A leucine on a short helix, with a glycine, an alanine and a valine beside it, marks the site on this Single domain-containing protein from Muscinae flies. Around it lie aromatic side chains and charges of both signs. The binder is an antibody Fv.

Target sequence: MFHKQYIVAILLLALLAPTIKARDFQSYGHKKHPTLDDHCYFKDHNLTIKVNETIFPTNIEDYCYKMFCRRFEDDYVIDVSFCPGATLVCGKRDYSKPFPECCGICE

Starting Fv: VH: QVQLVQSGAEVKKPGSSVKVSCKASGYTFTDGLMHWVRQAPGQGLEWIGVIYPEEGKTAYNQKFKGRATITADKSTSTAYMELSSLRSEDTAVYYCARGLIDPFGVPRALDVWGQGTLVTVSS VL: QIQLTQSPSSLSASVGDRVTITCSASSSIRYVYWYQQKPGKAPKAWIYKTSNLESGVPSRFSGSGSGTDYTLTISSLQPEDFATYYCQQQDDVPLTFGGGTKVEIK

Modelled complex:
């Protein structure tokens, strides 16, 4: 069971490997919402995400990301995209904006 | 162990150029940023610029734009800083320094520094 | 460009004294970073994200502040603490350092 979950996550990363490194994208298992059916819960920032939906959180200090909630077999998984590392060299982030606009802009 | 080893001291004439190298070891070169910082004798620290070796992206202090060129060679894990049109006020110790990349976007300190390269510009 | 002004530029204090170094930014920044530099040596990372001590930094060091005003404090100065301390911002390009504070032991 768990090997299929890792294989799917690894294959998704492999399909994106030319453009996204592991530190730019991460999947987190065991994210079932404690009380809501068909929802993920990201407790670090108290975020609730309906299955098959993507959110673009704003105004979370130091965090610029998007999150997608999905089911995989009996598990709830959150897929998180982070800013590319190159955005750290030239532009300051604006956490009032949604991903990817919060990542800043190189001139 | 993480280490940055720079090329040796240089004596240059005004109007010439210098290229300082910085060889990284003990970590994956493309996982960090490489900064260049200089310190004139008896003076403070001055940031020149930075490169992200994975993508070749750079940013420069505007004071040095047009004179400074920062590059990286992934195959040798080596960063370079070239400064052209040298003046006597460019006499300084030049440092390379690593900054780790935080995927959440908060910069880390410049945590590993090279030993420094003295560049002396004399007429 | 964000300018950082350190105060004092130098100080002399006795072993055991409490020492405070200030760093004022010309505009609001999220975090300050501190470096220790001894003569003839490269700077060492000392405090990151305002208040977090780097590995191996003694607990007598602390950092605090927000907005434009930041401090580094040594609660009980030791002979090995003589050095120049620099603050740095990484909020905007160009990255800038304060002018430094030289700490001398009497």
């Amino acid at each position: 069971m768990f090997h299929k979950q890792y294989i799917v996550a690894i294959l998704l990363l492999a399909l994106l490997a030319p453009t996204i490194k592991a530190r730019d994208f991460q999947s987190y298992g065991h994210k079932k919402h404690p009380t809501l059916d068909d929802h993920c819960y990201f407790k670090d920032h108290n975020l609730t995400i309906k299955v098959n939906e993507t959110i673009f959180p704003t105004n979370i200090e130091d965090y610029c990301y998007k999150m997608f909630c999905r089911r995989f077999e009996d598990d709830y998984v959150i897929d998180v995209s982070f800013c590319p590392g190159a955005t750290l060299v030239c532009g300051k982030r604006d956490y009032s904006k949604p991903f990817p606009e919060c990542c800043g802009i190189c001139e | 162990q993480v280490q940055l080893v720079q090329s040796g001291a240089e004596v240059k004439k005004p109007g010439s150029s210098v290229k300082v190298s910085c060889k990284a070891s003990g970590y994956t070169f493309t996982d960090g940023l490489m900064h260049w910082v200089r310190q004139a004798p008896g003076q403070g620290l001055e940031w020149i610029g930075v490169i992200y070796p994975e993508e070749g992206k750079t940013a420069y202090n505007q004071k040095f734009k047009g004179r400074a060129t920062i590059t990286a060679d992934k195959s040798t894990s080596t960063a370079y800083m070239e400064l052209s049109s040298l003046r006597s006020e460019d006499t300084a110790v030049y440092y390379c320094a690593r900054g780790l990349i935080d995927p959440f976007g908060v910069p880390r300190a410049l945590d590993v520094w090279g030993q420094g390269t003295l560049v002396t510009v004399s007429s | 460009q964000i300018q950082l002004t350190q105060s004092p530029s130098s100080l002399s204090a006795s072993v055991g004294d409490r020492v405070t170094i200030t760093c004022s930014a010309s505009s609001s920044i999220r975090y300050v970073y501190w470096y220790q530099q001894k003569p003839g040596k490269a700077p060492k990372a000392w405090i990151y994200k305002t208040s977090n001590l780097e590995s191996g930094v003694p607990s007598r060091f602390s950092g605090s502040g927000s907005g434009t005003d930041y401090t580094l404090t040594i609660s009980s100065l030791q002979p090995e603490d003589f050095a120049t301390y620099y603050c740095q911002q990484q909020d905007d390009v160009p990255l800038t350092f304060g002018g430094g504070t030289k700490v001398e032991i009497k």

The structures and binding effects described here are a prediction model's plausible estimates, and none has been measured. Numbering is sequential along each chain, not by an antibody scheme. Binder residues are marked VH or VL, and unmarked residues are the target's. Each mutant is made from and compared with the reference, the best design so far.

Initially, CDR-H2 lies against Gly85, Ala86 and Val89, while CDR-H3 reaches Leu88, Asp62, Tyr63 and Phe82. VH Asp31 pairs with Arg23, and the VL loops meet Asp62, Cys90 and Tyr95.

The first mutation, VL Gln90 to Trp in CDR-L3, is predicted to boost binding. The glutamine has no lasting contact, whereas the indole rests against Val89, plausibly burying nonpolar surface. Nearby, VL Asp91 gains a salt bridge to Lys92 and VL Asp92 a hydrogen bond to its backbone, although VL Val93 loosens from Cys90. This mutant becomes the reference.

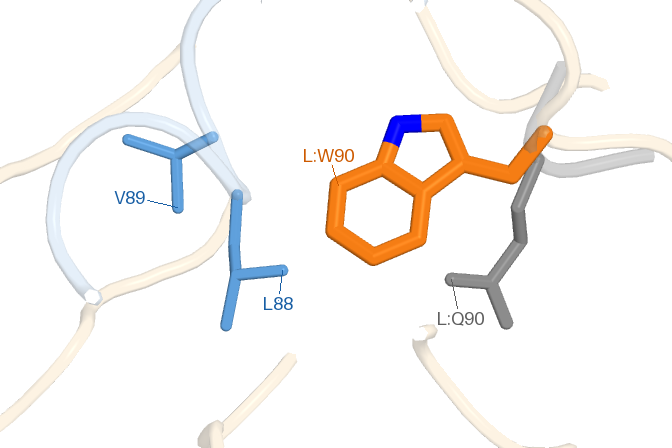
VL Gln90 to Trp beside Leu88 and Val89, with the old side chain gray, the new one orange and target residues blue. Each close-up shows one of several predicted models, with close polar atoms joined by dashes; some don't hold up in repeat predictions, and the text doesn't count them.

With VH Tyr52 to Asp, VH Ile101 to Ser and VL Val93 to Gly, the modelled interaction gets weaker. In CDR-H2, the aspartate trades the ring's contacts with Gly85 and Ala86 for a salt bridge to Arg23. In CDR-H3, the serine still reaches Arg23 but not Leu88, and the pose shifts. The ion pair probably fails to repay the lost packing on the helix.

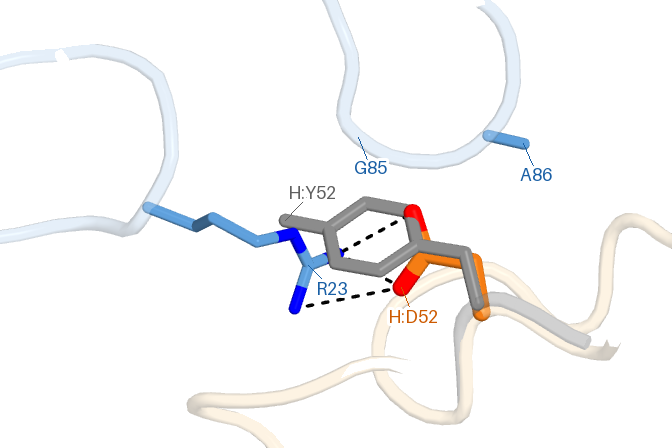
VH Tyr52 to Asp near Arg23, Gly85 and Ala86, with the old binder laid onto the new pose.

Combining VH Lys57 to His with VH Val106 to Ala is predicted to stabilize the complex. The CDR-H2 histidine keeps the lysine's contacts with Ala86 and Val89, exchanges Cys106 for Gly85, and hydrogen-bonds to the Ala86 backbone. A compact polar ring seems suited to these small residues, which leave the main chain accessible. The CDR-H3 alanine largely withdraws from Asp62, while VH Tyr52 gains contact with Leu88 and a hydrogen bond to Arg23. Both mutations are carried forward, their separate shares unknown.

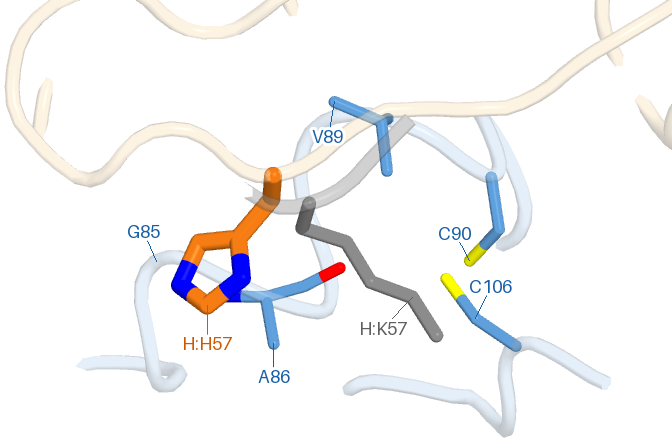
VH Lys57 to His among Gly85, Ala86 and Val89.

The next mutant carries VH Asp31 to Ala, VH Leu33 to Gln, VH Thr58 to Phe and VH Ile101 to Leu, and is predicted to diminish binding sharply. It cannot be placed reliably on the target, so its contacts are unknown. The mutations remove a salt-bridge partner of Arg23 and alter side chains that cover Leu88, where a polar glutamine may be a poor substitute.

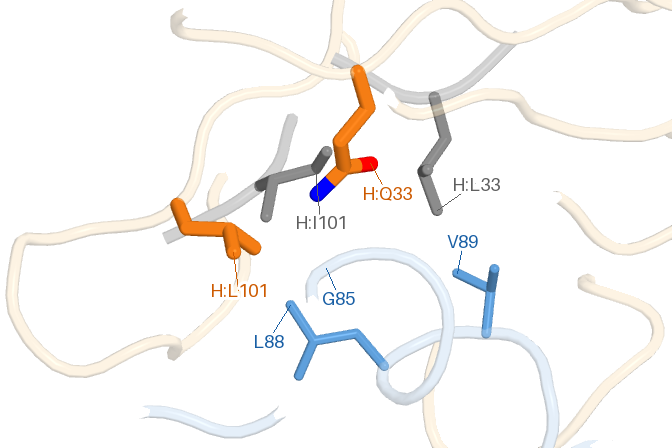
VH Ile101 to Leu and VH Leu33 to Gln, with Gly85, Leu88 and Val89.

VH Tyr52 to Glu, VH Ile101 to Tyr and VH Ala106 to Val together make the modelled interaction much weaker. The glutamate touches Ala86 but loses the tyrosine's hold on Arg23, Gly85 and Leu88. The new VH Tyr101 reaches those same residues, and the valine regains Asp62, yet VH His57 slips from Gly85 and Val89. Disturbed CDR-H2 packing is a likely contributor.

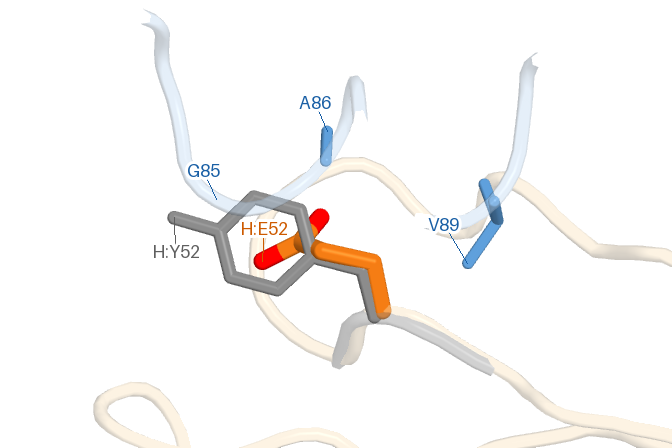
VH Tyr52 to Glu near Gly85, Ala86 and Val89, with the old binder laid onto the new pose.

Changing VH His57 to Lys and VL Val93 to Thr is predicted to destabilize the complex. The lysine retains Ala86 and Val89 but gives up Gly85 and the backbone hydrogen bond. The threonine replaces a nonpolar contact on Cys90 with a hydrogen bond to its backbone. This fits a preference for VH His57, though either mutation could be responsible.

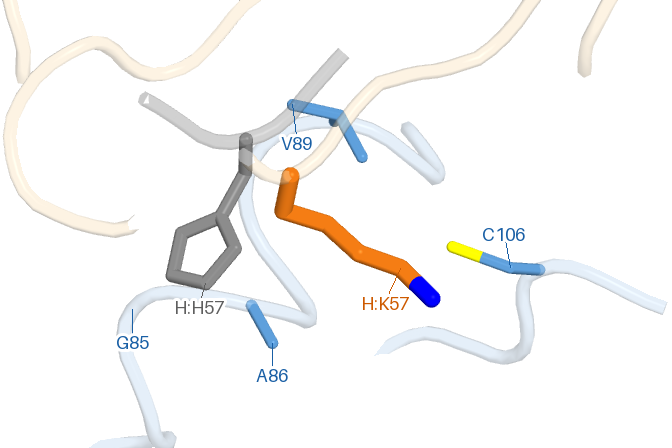
VH His57 to Lys with the target's Gly85, Ala86, Val89 and Cys106.

For VH Glu55 to Trp, VH His57 to Phe and VL Asp91 to Ile, predicted binding falls steeply. No trustworthy arrangement of the complex emerges. The replaced acids only graze the target, while the histidine makes a hydrogen bond that phenylalanine cannot. The added aromatic bulk may also crowd CDR-H2.

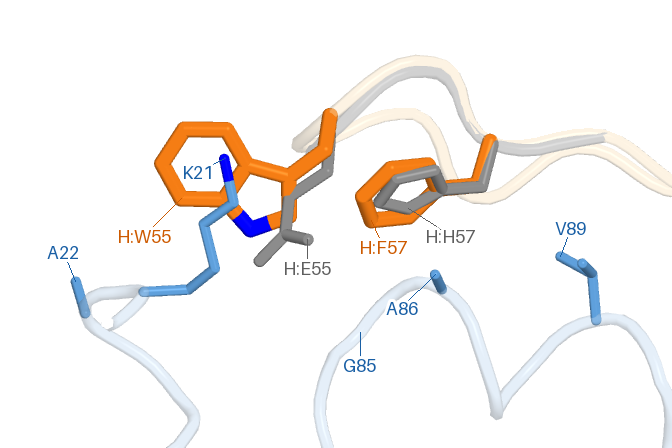
VH His57 to Phe and VH Glu55 to Trp near Lys21, Gly85 and Ala86, with the mutant laid onto the earlier pose.

A mutant with VH Leu33 to Met, VH His57 to Phe, VH Ala59 to Met and VL Val93 to Leu is predicted to destabilize the complex severely. Its placement is too uncertain to interpret. The original side chains line the stretch from Gly85 to Cys90, which suggests that this surface needs a close fit more than extra hydrophobic bulk.

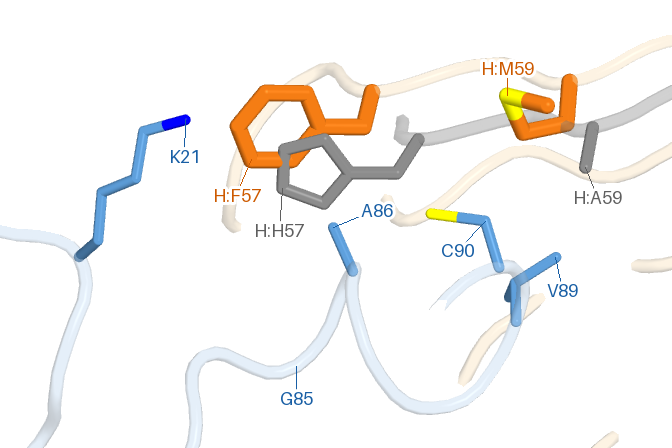
VH His57 to Phe and VH Ala59 to Met, with Gly85, Ala86, Val89 and Cys90.

VH Ala109 to Gly leaves predicted binding about the same. Neither version of this CDR-H3 residue holds the target. Contacts appear elsewhere, including VH Phe104 against Phe42, without net benefit, and the reference stands.

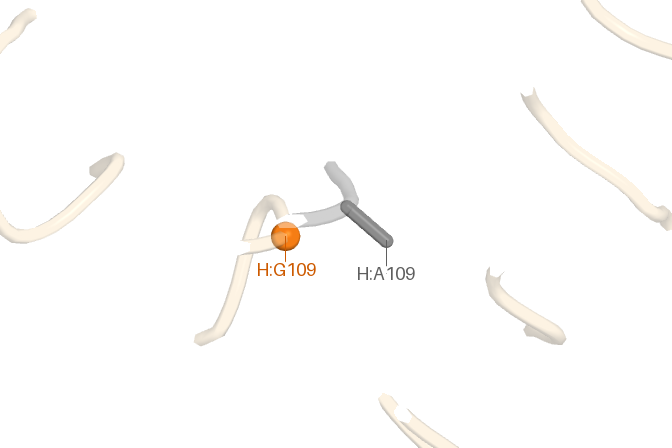
VH Ala109 to Gly, with no target residue close enough to draw.

After VH Pro107 to Ile, the modelled interaction is essentially unchanged. The branched side chain settles against Leu88, which the proline only skims. That leucine is already covered by other VH residues, so further contact may add little. The mutation is not kept.

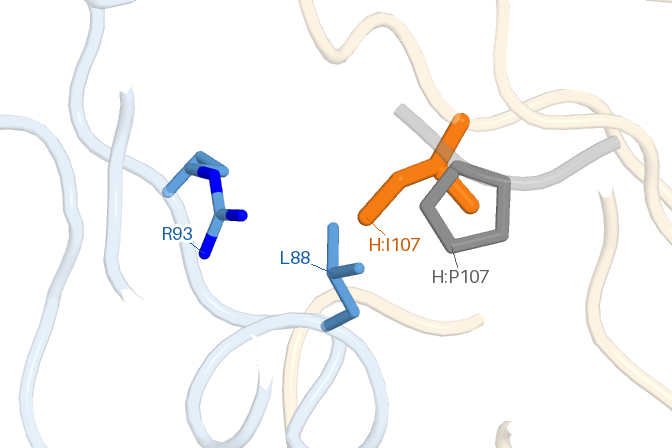
VH Pro107 to Ile beside Leu88 and Arg93.

Mutating VH Leu100 to Pro makes little difference to predicted stability. Neither residue engages the target steadily. VH Tyr52 loses its hydrogen bond to Arg23, which suggests that this bond is a minor part of what the tyrosine offers. The leucine stays.

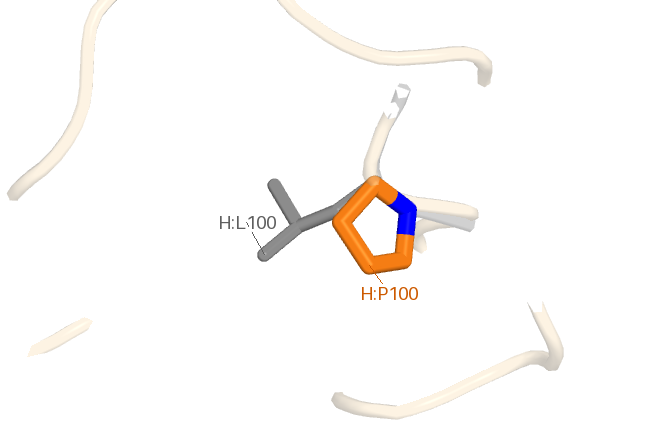
VH Leu100 to Pro, with no target residue within drawing range.

Pairing VH Pro103 to Trp with VL Tyr31 to Phe is predicted to be roughly neutral. The indole spreads over Arg23, Phe82 and Leu88, where the proline makes scant contact. In CDR-L1, losing the hydroxyl removes a hydrogen bond to Glu61, and the ring meets Asp62 instead. Gain and loss may cancel, and neither mutation is adopted.

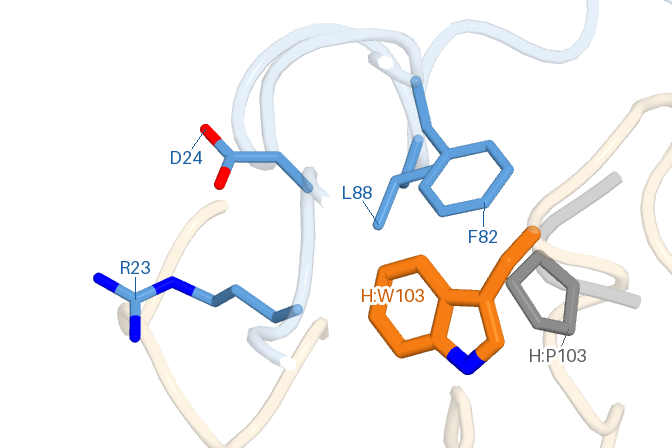
VH Pro103 to Trp among Arg23, Asp24, Phe82 and Leu88.

With VH Thr28 to Asn, VH Asp31 to Phe, VH Asp102 to Leu and VL Tyr31 to Lys, the modelled interaction gets stronger. Where the tyrosine hydrogen-bonds to Glu61, the lysine forms salt bridges with both Glu61 and Asp62. None of the new VH residues holds the target, and the bridge from VH Asp31 to Arg23 disappears. Elsewhere, VH Phe104 reaches Phe42, the VH Gly105 backbone bonds to Tyr65, and VL Asp92 pairs with Lys92. Charge matching at the acidic loop is an attractive explanation, but it is not tested alone. All four mutations enter the reference.

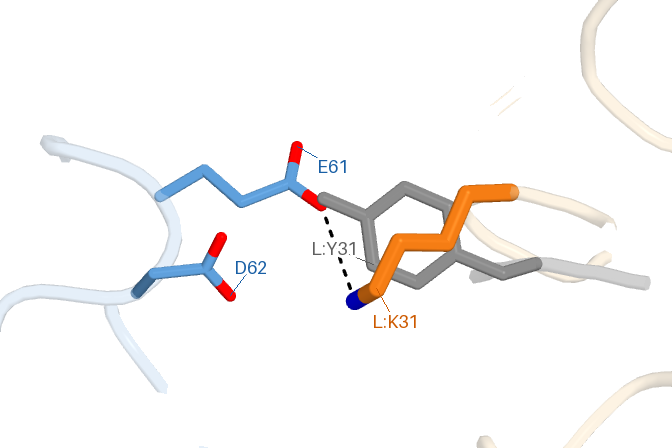
VL Tyr31 to Lys beside Glu61 and Asp62.

VH Gly99 to Glu, VH Pro107 to Ile and VL Leu95 to Ala are jointly predicted to boost binding. None of the new side chains makes a persistent target contact, so the effect is presumably indirect, perhaps through loop shape. VH Ile101 regains Leu88, a contact lost in the previous step, and VH Arg108 bonds to that leucine's backbone. Meanwhile VH Phe104 leaves Tyr63 and VL Trp90 leaves Val89. This mutant takes over as the reference.

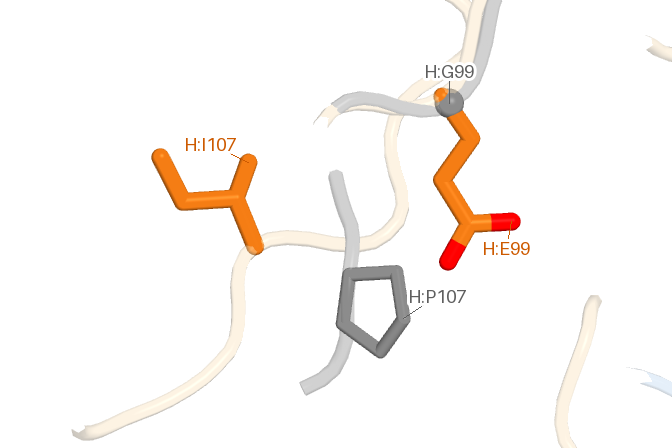
VH Pro107 to Ile and VH Gly99 to Glu, with the old binder laid onto the new pose and no target residue near enough to draw.

Introducing VH Tyr52 to Asp, VH His57 to Lys, VH Ala106 to Leu and VL Ala95 to Val is predicted to diminish binding greatly. The aspartate abandons Gly85 and Leu88 for Arg23, and the lysine moves to Val89 and Cys106 without the Ala86 hydrogen bond. The leucine finds Arg93 and a main-chain bond with Asp62, but VH Phe104 loses Met67. The new contacts apparently cannot replace the old fit on the helix.

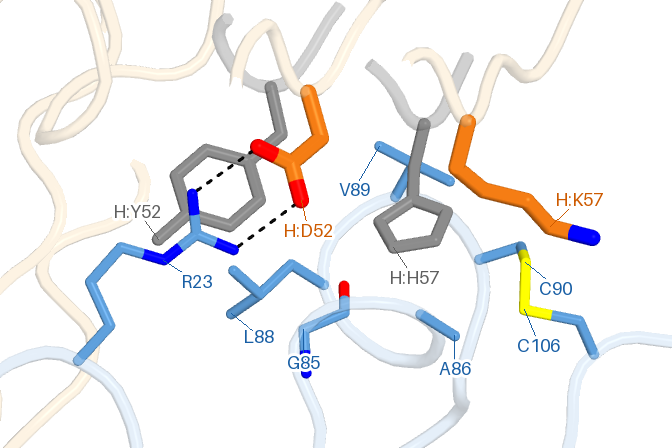
VH Tyr52 to Asp and VH His57 to Lys, with Arg23, Gly85, Ala86, Leu88 and Val89.

When VH Tyr52 to Asp and VH His57 to Lys accompany VL Lys31 to Tyr, the modelled interaction becomes far weaker. The aspartate again turns to Arg23, and VH Lys57 touches only Ala86. At Glu61, the VL salt bridge gives way to a hydrogen bond and ring contact. Every mutant with an acid replacing VH Tyr52 fares worse than its reference, though always in the company of other mutations.

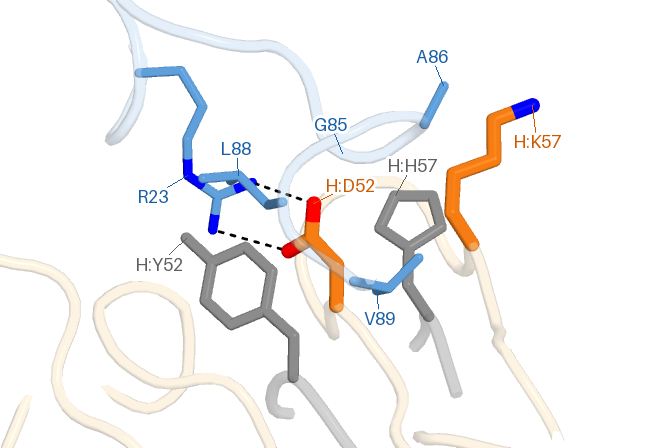
VH Tyr52 to Asp and VH His57 to Lys near Arg23, Gly85, Ala86 and Leu88.

The single mutation VH Leu33 to Tyr, in CDR-H1, is predicted to destabilize the complex markedly. The ring keeps Leu88 and adds Val89, but VH Tyr52 and VH Ile101 both lose Leu88. The larger side chain probably displaces its neighbours, gaining contact at the expense of the whole cluster. The reference is retained.

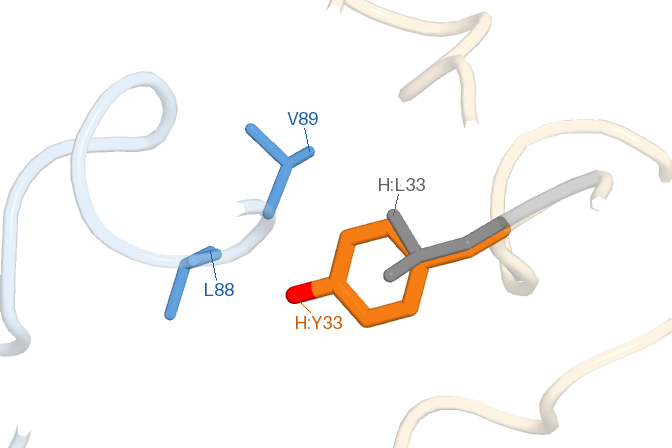
VH Leu33 to Tyr beside Leu88 and Val89.

The best design overall is therefore the reference established by VH Gly99 to Glu, VH Pro107 to Ile and VL Leu95 to Ala. It also inherits VH Asn28, VH Phe31, VH His57, VH Leu102, VH Ala106, VL Lys31 and VL Trp90. Its interface is modelled with confidence, and it is predicted to bind far better than the starting Fv.

Final Fv: VH: QVQLVQSGAEVKKPGSSVKVSCKASGYNFTFGLMHWVRQAPGQGLEWIGVIYPEEGHTAYNQKFKGRATITADKSTSTAYMELSSLRSEDTAVYYCARELILPFGAIRALDVWGQGTLVTVSS VL: QIQLTQSPSSLSASVGDRVTITCSASSSIRKVYWYQQKPGKAPKAWIYKTSNLESGVPSRFSGSGSGTDYTLTISSLQPEDFATYYCQQWDDVPATFGGGTKVEIK

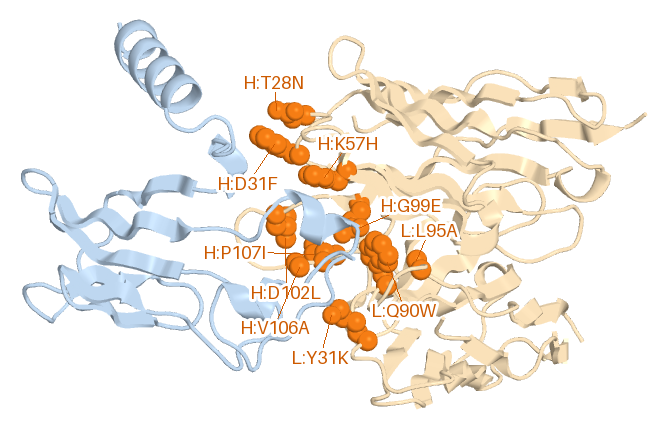
The whole final complex, with the target pale blue, the binder pale orange and side chains that differ from the start as orange spheres.

The predictions favor a closely fitted, mostly nonpolar cover for the target's short helix. VH Leu33, VH Tyr52 and VH Ile101 surround Leu88, the small VH Val50 and VH Ala59 meet Val89, and VH His57 offers a compact ring that bonds to the Ala86 backbone. Alongside, the aromatic VH Phe104, never itself mutated, sits among Tyr28, Phe42, Tyr65, Met67, Val80 and Phe82. From VL, the predictions favor complementary charge: VL Arg30 and VL Lys31 at Glu61, VL Lys49 at Asp62, and VL Asp92 at Lys92. They argue directly against enlarging VH Leu33 to tyrosine and, on the evidence of combined mutations, against an acid in place of VH Tyr52 or a lysine or phenylalanine in place of VH His57. A salt bridge to Arg23 appears dispensable, and a poor exchange for packing on the helix.